Engineer: The most distinctive residue at this site is the lysine of the Met-Lys motif, where biotin attaches in this protein family. The target is the biotin carboxyl carrier protein of acetyl-CoA carboxylase from Myxococcia.

Its sequence is: MVVRAPTSGRLYRKPGPDRPPFVEVGSVVEPGATLCLLEVMKTFHRVAYGGDGLPARARVVAFLVDDEADVDAGDPIVQVEPA

The starting minibinder, 94 residues long, is: QLDIDKVKNDKDIKLFYKEFSKMFPEEAKILSKAVKLVLKESKEKNIDKLVELTAKKIKEIAPDYYEIYENYGSKYMDELKANIKVFILYFKSQ

Predicted structure:
Amino acid sequence: MVVRAPTSGRLYRKPGPDRPPFVEVGSVVEPGATLCLLEVMKTFHRVAYGGDGLPARARVVAFLVDDEADVDAGDPIVQVEPA
Amino acid sequence: QLDIDKVKNDKDIKLFYKEFSKMFPEEAKILSKAVKLVLKESKEKNIDKLVELTAKKIKEIAPDYYEIYENYGSKYMDELKANIKVFILYFKSQ
């Protein structure tokens, strides 16, 4: 099960370079939890867990995109499993 | 067109506001709320001071959003303030 990028942009796993990631492998998330940011033209967009086909409660299995890497809309970015 | 450096006049301000709001609806809601509050509550006329008051208002009403820009540094914070300026000019023209 994968969460996909809602837009193109640069993916940031952290709320700041010296801050811990929003979530880590093993984190349990529910709809509305911040997974990462997408930056487009220096504006940050919050990517929240949720959507059709995803479990109501999930465990983060893997990040499929490195911190600060570029993504296209629809790219798999986070792998989850039912928790 | 979403190039802040190319915003020169009222036509550009309206276009930027419209396109920014379409591309970043959550962010536009935060900026609009902060600008409206500052313009309602302050007698300040200087645009640069209004931008600083609005940035402070964003920190109050959306601290997590504001802190991302603060944490990633001045080039991102400068972009936020440039976006604030366009929103101020937009709402003053209403």
């Amino acid at each position: 099960m994968v969460v996909r990028a809602p837009t193109s942009g640069r993916l940031y796993r952290k709320p700041g370079p010296d801050r811990p990631p929003f979530v880590e492998v093993g984190s349990v998330v529910e709809p509305g939890a911040t997974l990462c940011l997408l930056e487009v033209m220096k504006t940050f967009h919050r990517v929240a867990y949720g959507g059709d086909g995803l479990p109501a409660r999930a465990r983060v299995v893997a990040f499929l995109v490195d911190d600060e890497a570029d993504v296209d809309a629809g790219d798999p970015i986070v792998q989850v499993e039912p928790a | 067109q979403l190039d802040i450096d190319k915003v020169k006049n009222d036509k550009d301000i309206k276009l930027f506001y419209k396109e920014f709001s379409k591309m970043f609806p959550e962010e536009a809601k935060i900026l609009s709320k902060a600008v409206k509050l500052v313009l309602k509550e302050s007698k300040e006329k200087n645009i640069d001071k209004l931008v600083e008051l609005t940035a402070k208002k964003i920190k109050e009403i959306a601290p997590d959003y504001y802190e991302i820009y603060e944490n990633y540094g001045s080039k991102y914070m400068d972009e936020l303030k440039a976006n604030i300026k366009v929103f101020i000019l937009y709402f003053k023209s209403q």

Analyst: All structures and outcomes here are model predictions, untested by experiment. Each step is compared with the reference, the best design so far.

Engineer: Summarise the binding consequence of editing the binder's Tyr69 to Phe.

Analyst: Reduced binding is predicted. The ring still rests against the target's Thr43 and Phe44, but loses its hydrogen bond to the Phe44 backbone. That suggests the hydroxyl helps anchor the binder to this strand.

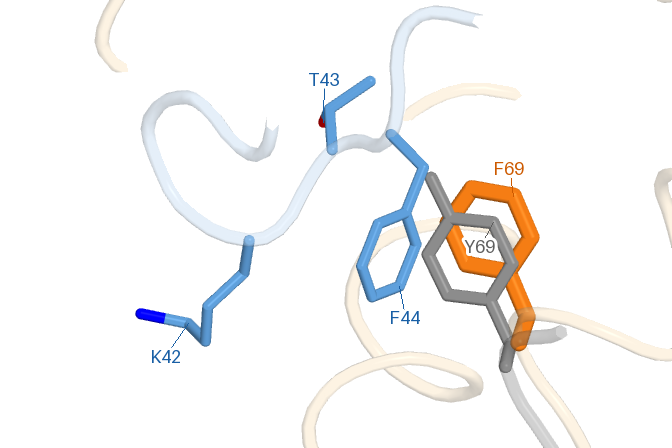
Tyr69 to Phe beside target Lys42, Thr43 and Phe44, with the old side chain gray, the new one orange and target residues blue. Only one of the repeated predictions is pictured each time, with dashes for its possible hydrogen bonds; the text follows the consensus of the predictions, so the two can differ.

Engineer: Do Phe24 to Tyr and Tyr72 to Asn give better affinity than the reference has?

Analyst: No, far poorer predicted affinity. In the reference, binder Phe24 touches target Val40 and Thr43. Binder Tyr72 nestles among target Tyr12, Phe44 and the Lys14 to Pro17 loop, hydrogen bonding to the Lys14 backbone. The variant cannot be placed reliably, and the two edits' effects cannot be separated.

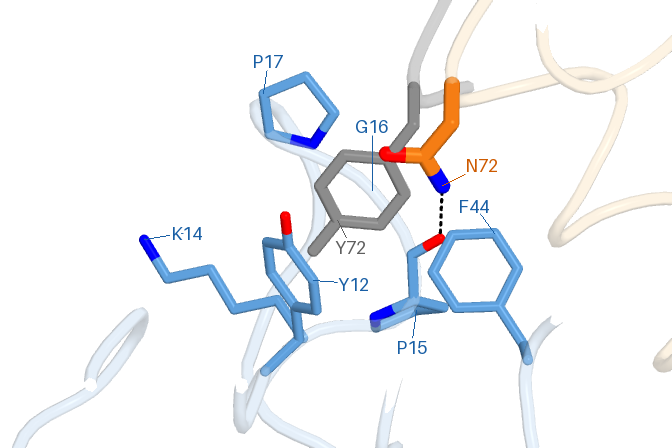
Tyr72 to Asn, with target Tyr12, Pro15 and Phe44.

Engineer: Does the binder bind better with Tyr72 to Ser alone?

Analyst: No, it is predicted to bind far worse, again without a dependable bound structure. Serine has a hydroxyl, but is probably too short to reach the loop or fill the ring's space.

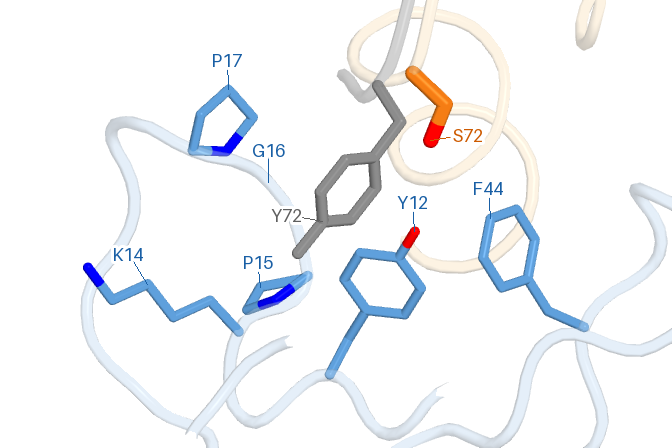
Tyr72 to Ser, with target Tyr12, Lys14 and Phe44.

Engineer: Is the variant with Glu27 to Gln and Glu79 to Met worse at binding?

Analyst: No, it is predicted to be about equivalent. Binder position 27 only grazes the target either way, and Met79 leans on target Lys42 as glutamate does. Neither charge seems essential here, and the edits are dropped.

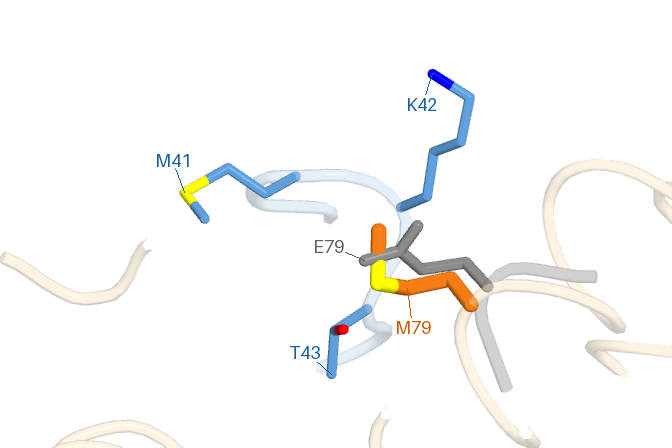
Glu79 to Met, with target Met41, Lys42 and Thr43.

Engineer: What would you anticipate from Ile68 to Leu with Tyr72 to Phe?

Analyst: A decline in predicted binding. Leucine preserves isoleucine's contacts with target Pro15, Leu37 and Phe44. Phenylalanine keeps much of tyrosine's packing but cannot hydrogen bond to the target's Lys14 backbone. That is a plausible cause, though the leucine may contribute.

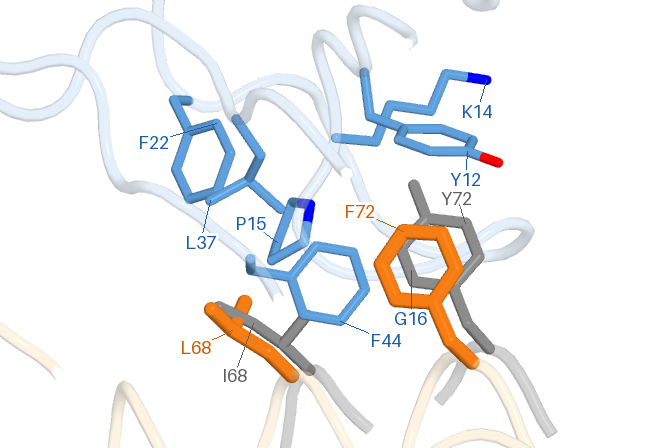
Ile68 to Leu and Tyr72 to Phe, with target Lys14, Pro15, Leu37 and Phe44.

Engineer: Assume Leu2 to His is introduced. Is binding predicted to drop?

Analyst: No, it is predicted to stay about level, so the reference stands. This binder loop position loses its contact with target Met41, which apparently contributes little.

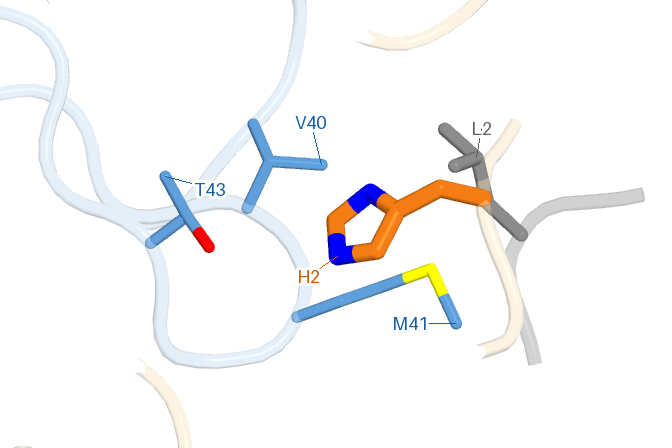
Leu2 to His, with target Val40, Met41 and Thr43.

Engineer: Summarise the effect of Glu26 to Trp with Tyr76 to Ser.

Analyst: Greatly reduced binding is predicted. Tryptophan lies against target Arg46 but forfeits glutamate's salt bridge. Binder Tyr76 hydrogen bonds to target Tyr12 and covers Glu39, Lys42 and Phe44, whereas serine merely brushes Phe44. Uncovering that patch probably hurts, although neither edit is isolated.

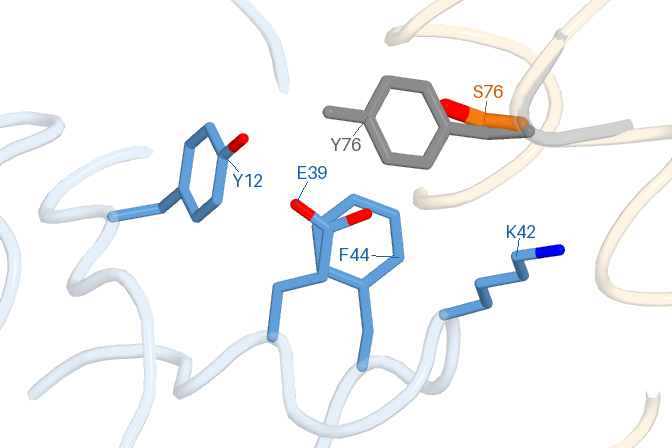
Tyr76 to Ser, with target Tyr12, Glu39, Lys42 and Phe44.

Engineer: Do Tyr72 to His and Glu79 to Phe give better affinity?

Analyst: No, poorer modelled affinity. The smaller histidine ring reaches target Tyr12 and Phe44 but lets go of the loop, including the backbone bond. Binder Phe79 still touches target Lys42, so position 72 is the likelier cause.

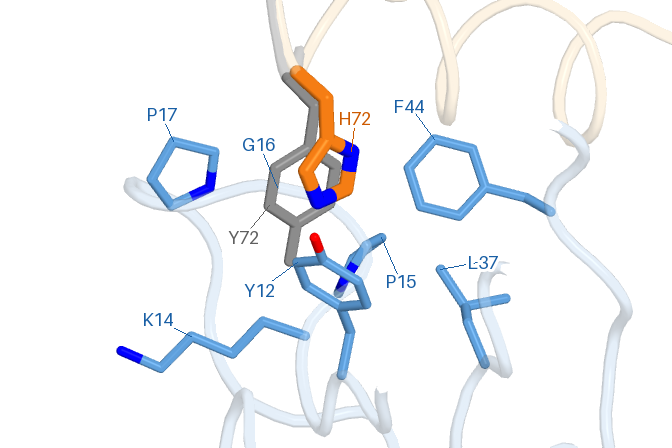
Tyr72 to His, with target Tyr12, Pro15 and Phe44.

Engineer: Does it bind better with Phe24 to Met and Glu26 to Gln?

Analyst: No, worse in the prediction. Methionine retains contact with target Thr43 but loses Val40, while neutral glutamine gives up the salt bridge to target Arg46. Either loss could matter.

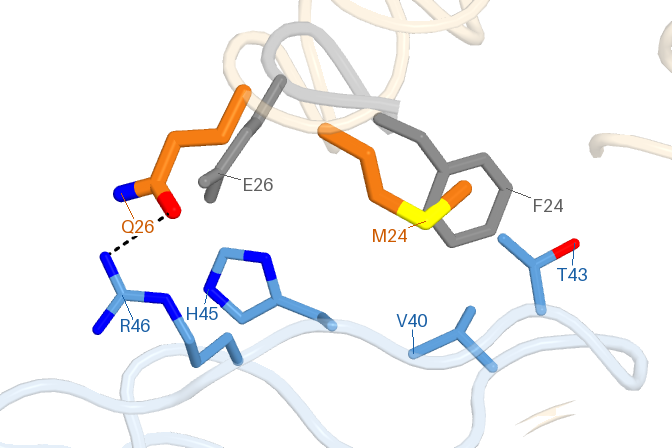
Phe24 to Met and Glu26 to Gln, with target Val40, Thr43 and Arg46.

Engineer: Is the Tyr72 to Met variant worse at binding than the reference?

Analyst: Yes, it is predicted to be worse. Methionine touches target Tyr12, Gly16 and Phe44, but misses both loop prolines and the Lys14 backbone. A flexible hydrophobic chain seems an incomplete substitute for a broad ring that donates a hydrogen bond.

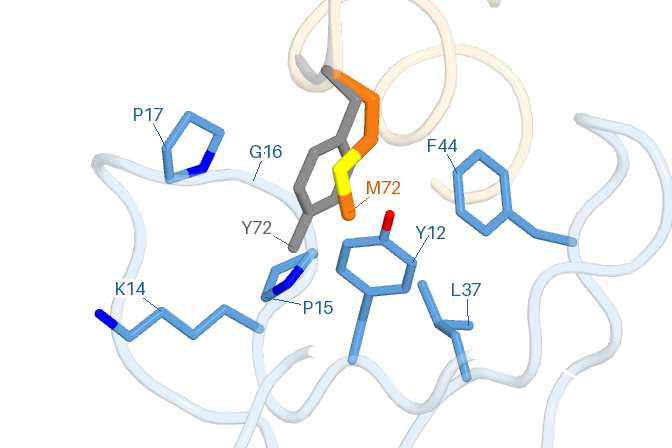
Tyr72 to Met, with target Tyr12, Gly16 and Phe44.

Engineer: What would you anticipate from Glu79 to Asp?

Analyst: An improvement in predicted binding, making this the reference. The shorter acid still touches target Lys42, which now also meets binder Ile4 and forms a salt bridge with binder Asp5. Binder Glu27 gains a hydrogen bond to target His45. These gains may outweigh some lost packing and the aspartate's closeness to the target's similarly charged Glu39.

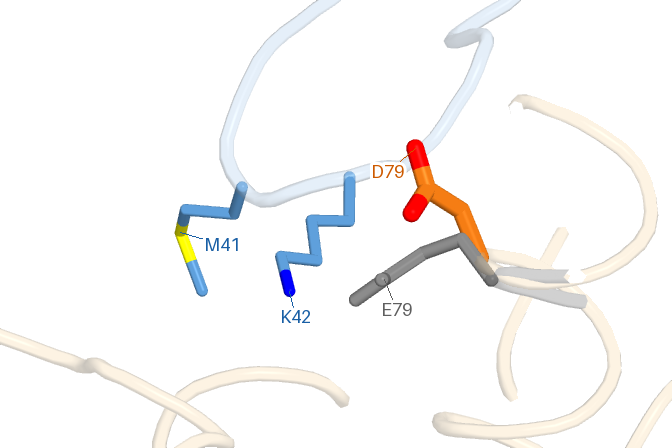
Glu79 to Asp, with target Met41 and Lys42.

Engineer: Assume Glu19 to Val is added. Is binding predicted to drop?

Analyst: No, it is predicted to rise, and the edit is kept. Glutamate has no lasting target contact, and valine only skims target Met41. However, binder Phe16 and Phe20 now close against that methionine, and binder Tyr65 hydrogen bonds to target Thr43. Removing a charge may give the methionine a more comfortable hydrophobic seat.

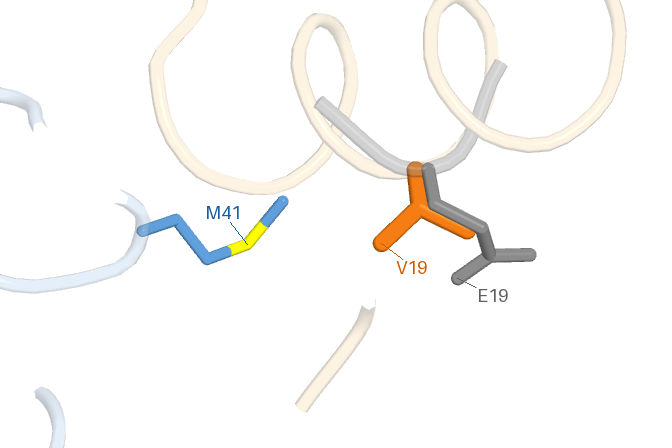
Glu19 to Val, with target Met41.

Engineer: Summarise the consequence of Lys75 to Glu.

Analyst: Greatly reduced binding is predicted, so lysine stays. Neither side chain holds a steady target contact, leaving no direct explanation. Binder Tyr65 and Tyr69 both lose hydrogen bonds to target Thr43, so the charge reversal may shift how the binder sits.

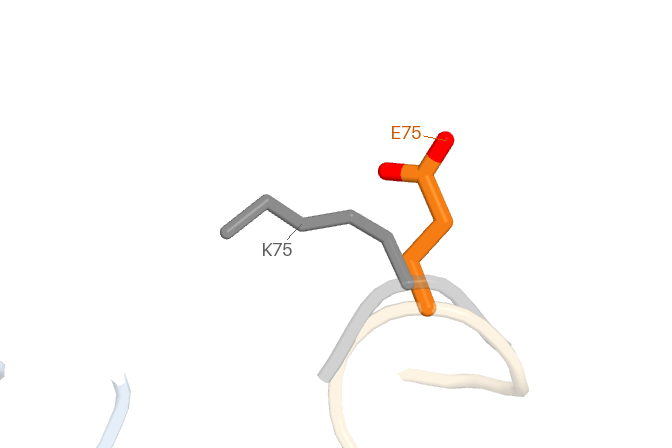
Lys75 to Glu, with no target residue close enough to draw.

Engineer: Do Glu26 to Asp and Tyr65 to Gln give better affinity?

Analyst: No, about equal predicted affinity, and neither is kept. The shorter aspartate loses the salt bridge to target Arg46. Glutamine trades tyrosine's hydrogen bond to target Thr43 for bonds to Arg46 and the Phe44 backbone. The gains and losses may cancel.

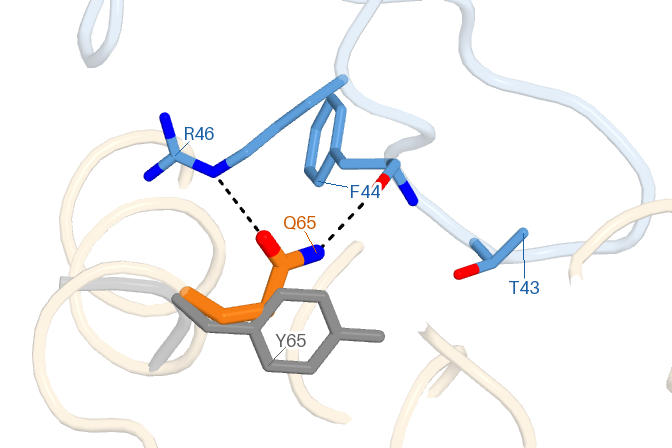
Tyr65 to Gln, with target Thr43, Phe44 and Arg46.

Engineer: Does it bind better with Phe20 to Tyr and Tyr72 to Trp?

Analyst: No, about the same as modelled, leaving the reference unchanged. Tryptophan reproduces tyrosine's packing and its bond to the target's Lys14 backbone, consistent with a need for a large ring bearing a donor. Binder Tyr20 and Asn83 gain hydrogen bonds to target Thr43, while binder Tyr65 and Tyr69 lose theirs.

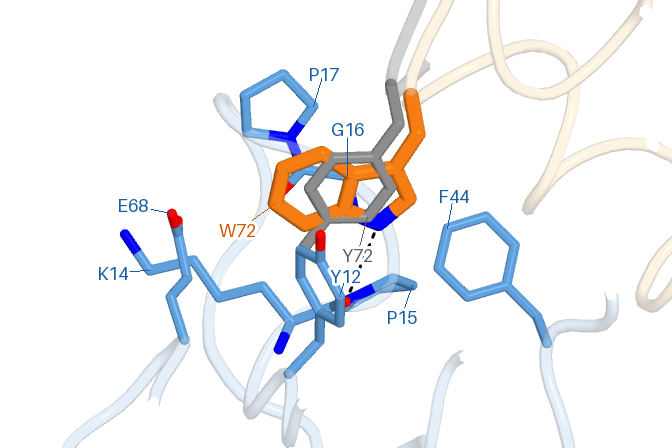
Tyr72 to Trp, with target Tyr12, Lys14, Pro17 and Phe44.

Engineer: Is the variant with Tyr65 to Trp and Tyr76 to Lys worse at binding?

Analyst: No, it is predicted to be better, and both edits are kept. Lysine preserves the hydrogen bond to target Tyr12 and the packing against Glu39 and Phe44, while adding a salt bridge to Glu39. Tryptophan bonds to the target's Phe44 backbone in place of Thr43. Together they appear to outweigh the bonds to target Arg46 lost by binder Glu26 and Glu27, but neither edit can take sole credit.

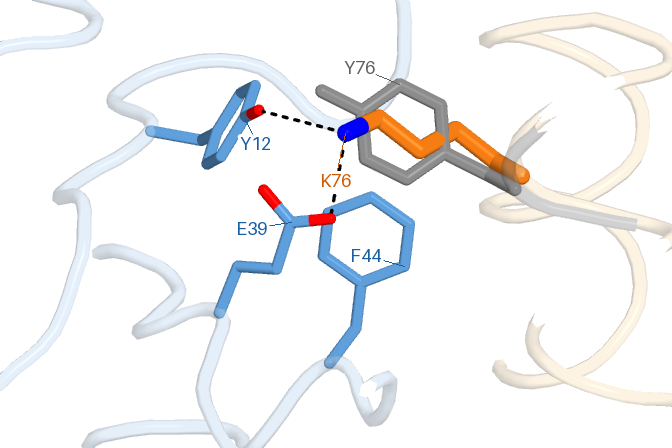
Tyr76 to Lys, with target Tyr12, Glu39 and Phe44.

Engineer: Which design is best overall?

Analyst: This one, combining Glu19 to Val, Tyr65 to Trp, Tyr76 to Lys and Glu79 to Asp. It is predicted to bind far better than the start, with a confidently modelled interface.

Its sequence is: QLDIDKVKNDKDIKLFYKVFSKMFPEEAKILSKAVKLVLKESKEKNIDKLVELTAKKIKEIAPDWYEIYENYGSKKMDDLKANIKVFILYFKSQ

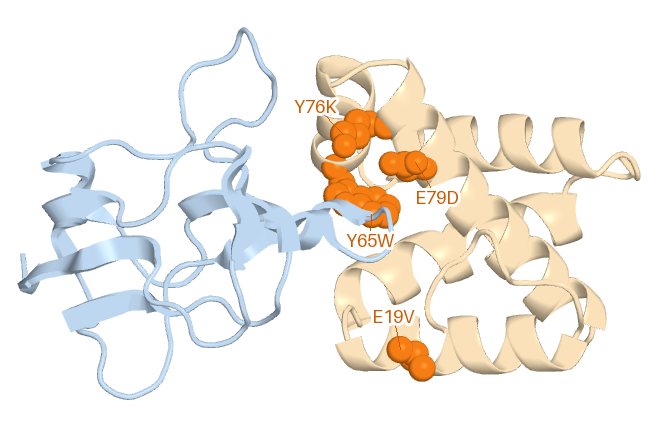
The final complex, with the target pale blue, the binder pale orange and side chains that differ from the start as orange spheres.

Engineer: What does this target want from a binder?

Analyst: The predictions favor packing around target Phe44, secured by hydrogen bonds to the target's backbone. On the binder, that means a large aromatic donor at 72, tyrosine or tryptophan, with tyrosine at 69 and isoleucine at 68. They also favor tryptophan at 65 paired with lysine at 76, whose long, positive side chain reaches target Tyr12 and Glu39.

Around target Met41, they favor a hydrophobic cluster of binder Phe16, Val19, Phe20 and Phe24. Target Lys42 suits short acids, with binder Asp5 and Asp79 both forming salt bridges in the final model. The salt bridge to target Arg46 appears dispensable when other contacts compensate.

They disfavor small side chains or those lacking a donor at binder position 72, removing the hydroxyl at 69, and glutamate at 75. Serine at 76 and methionine at 24 also look risky, though that evidence comes only from paired edits.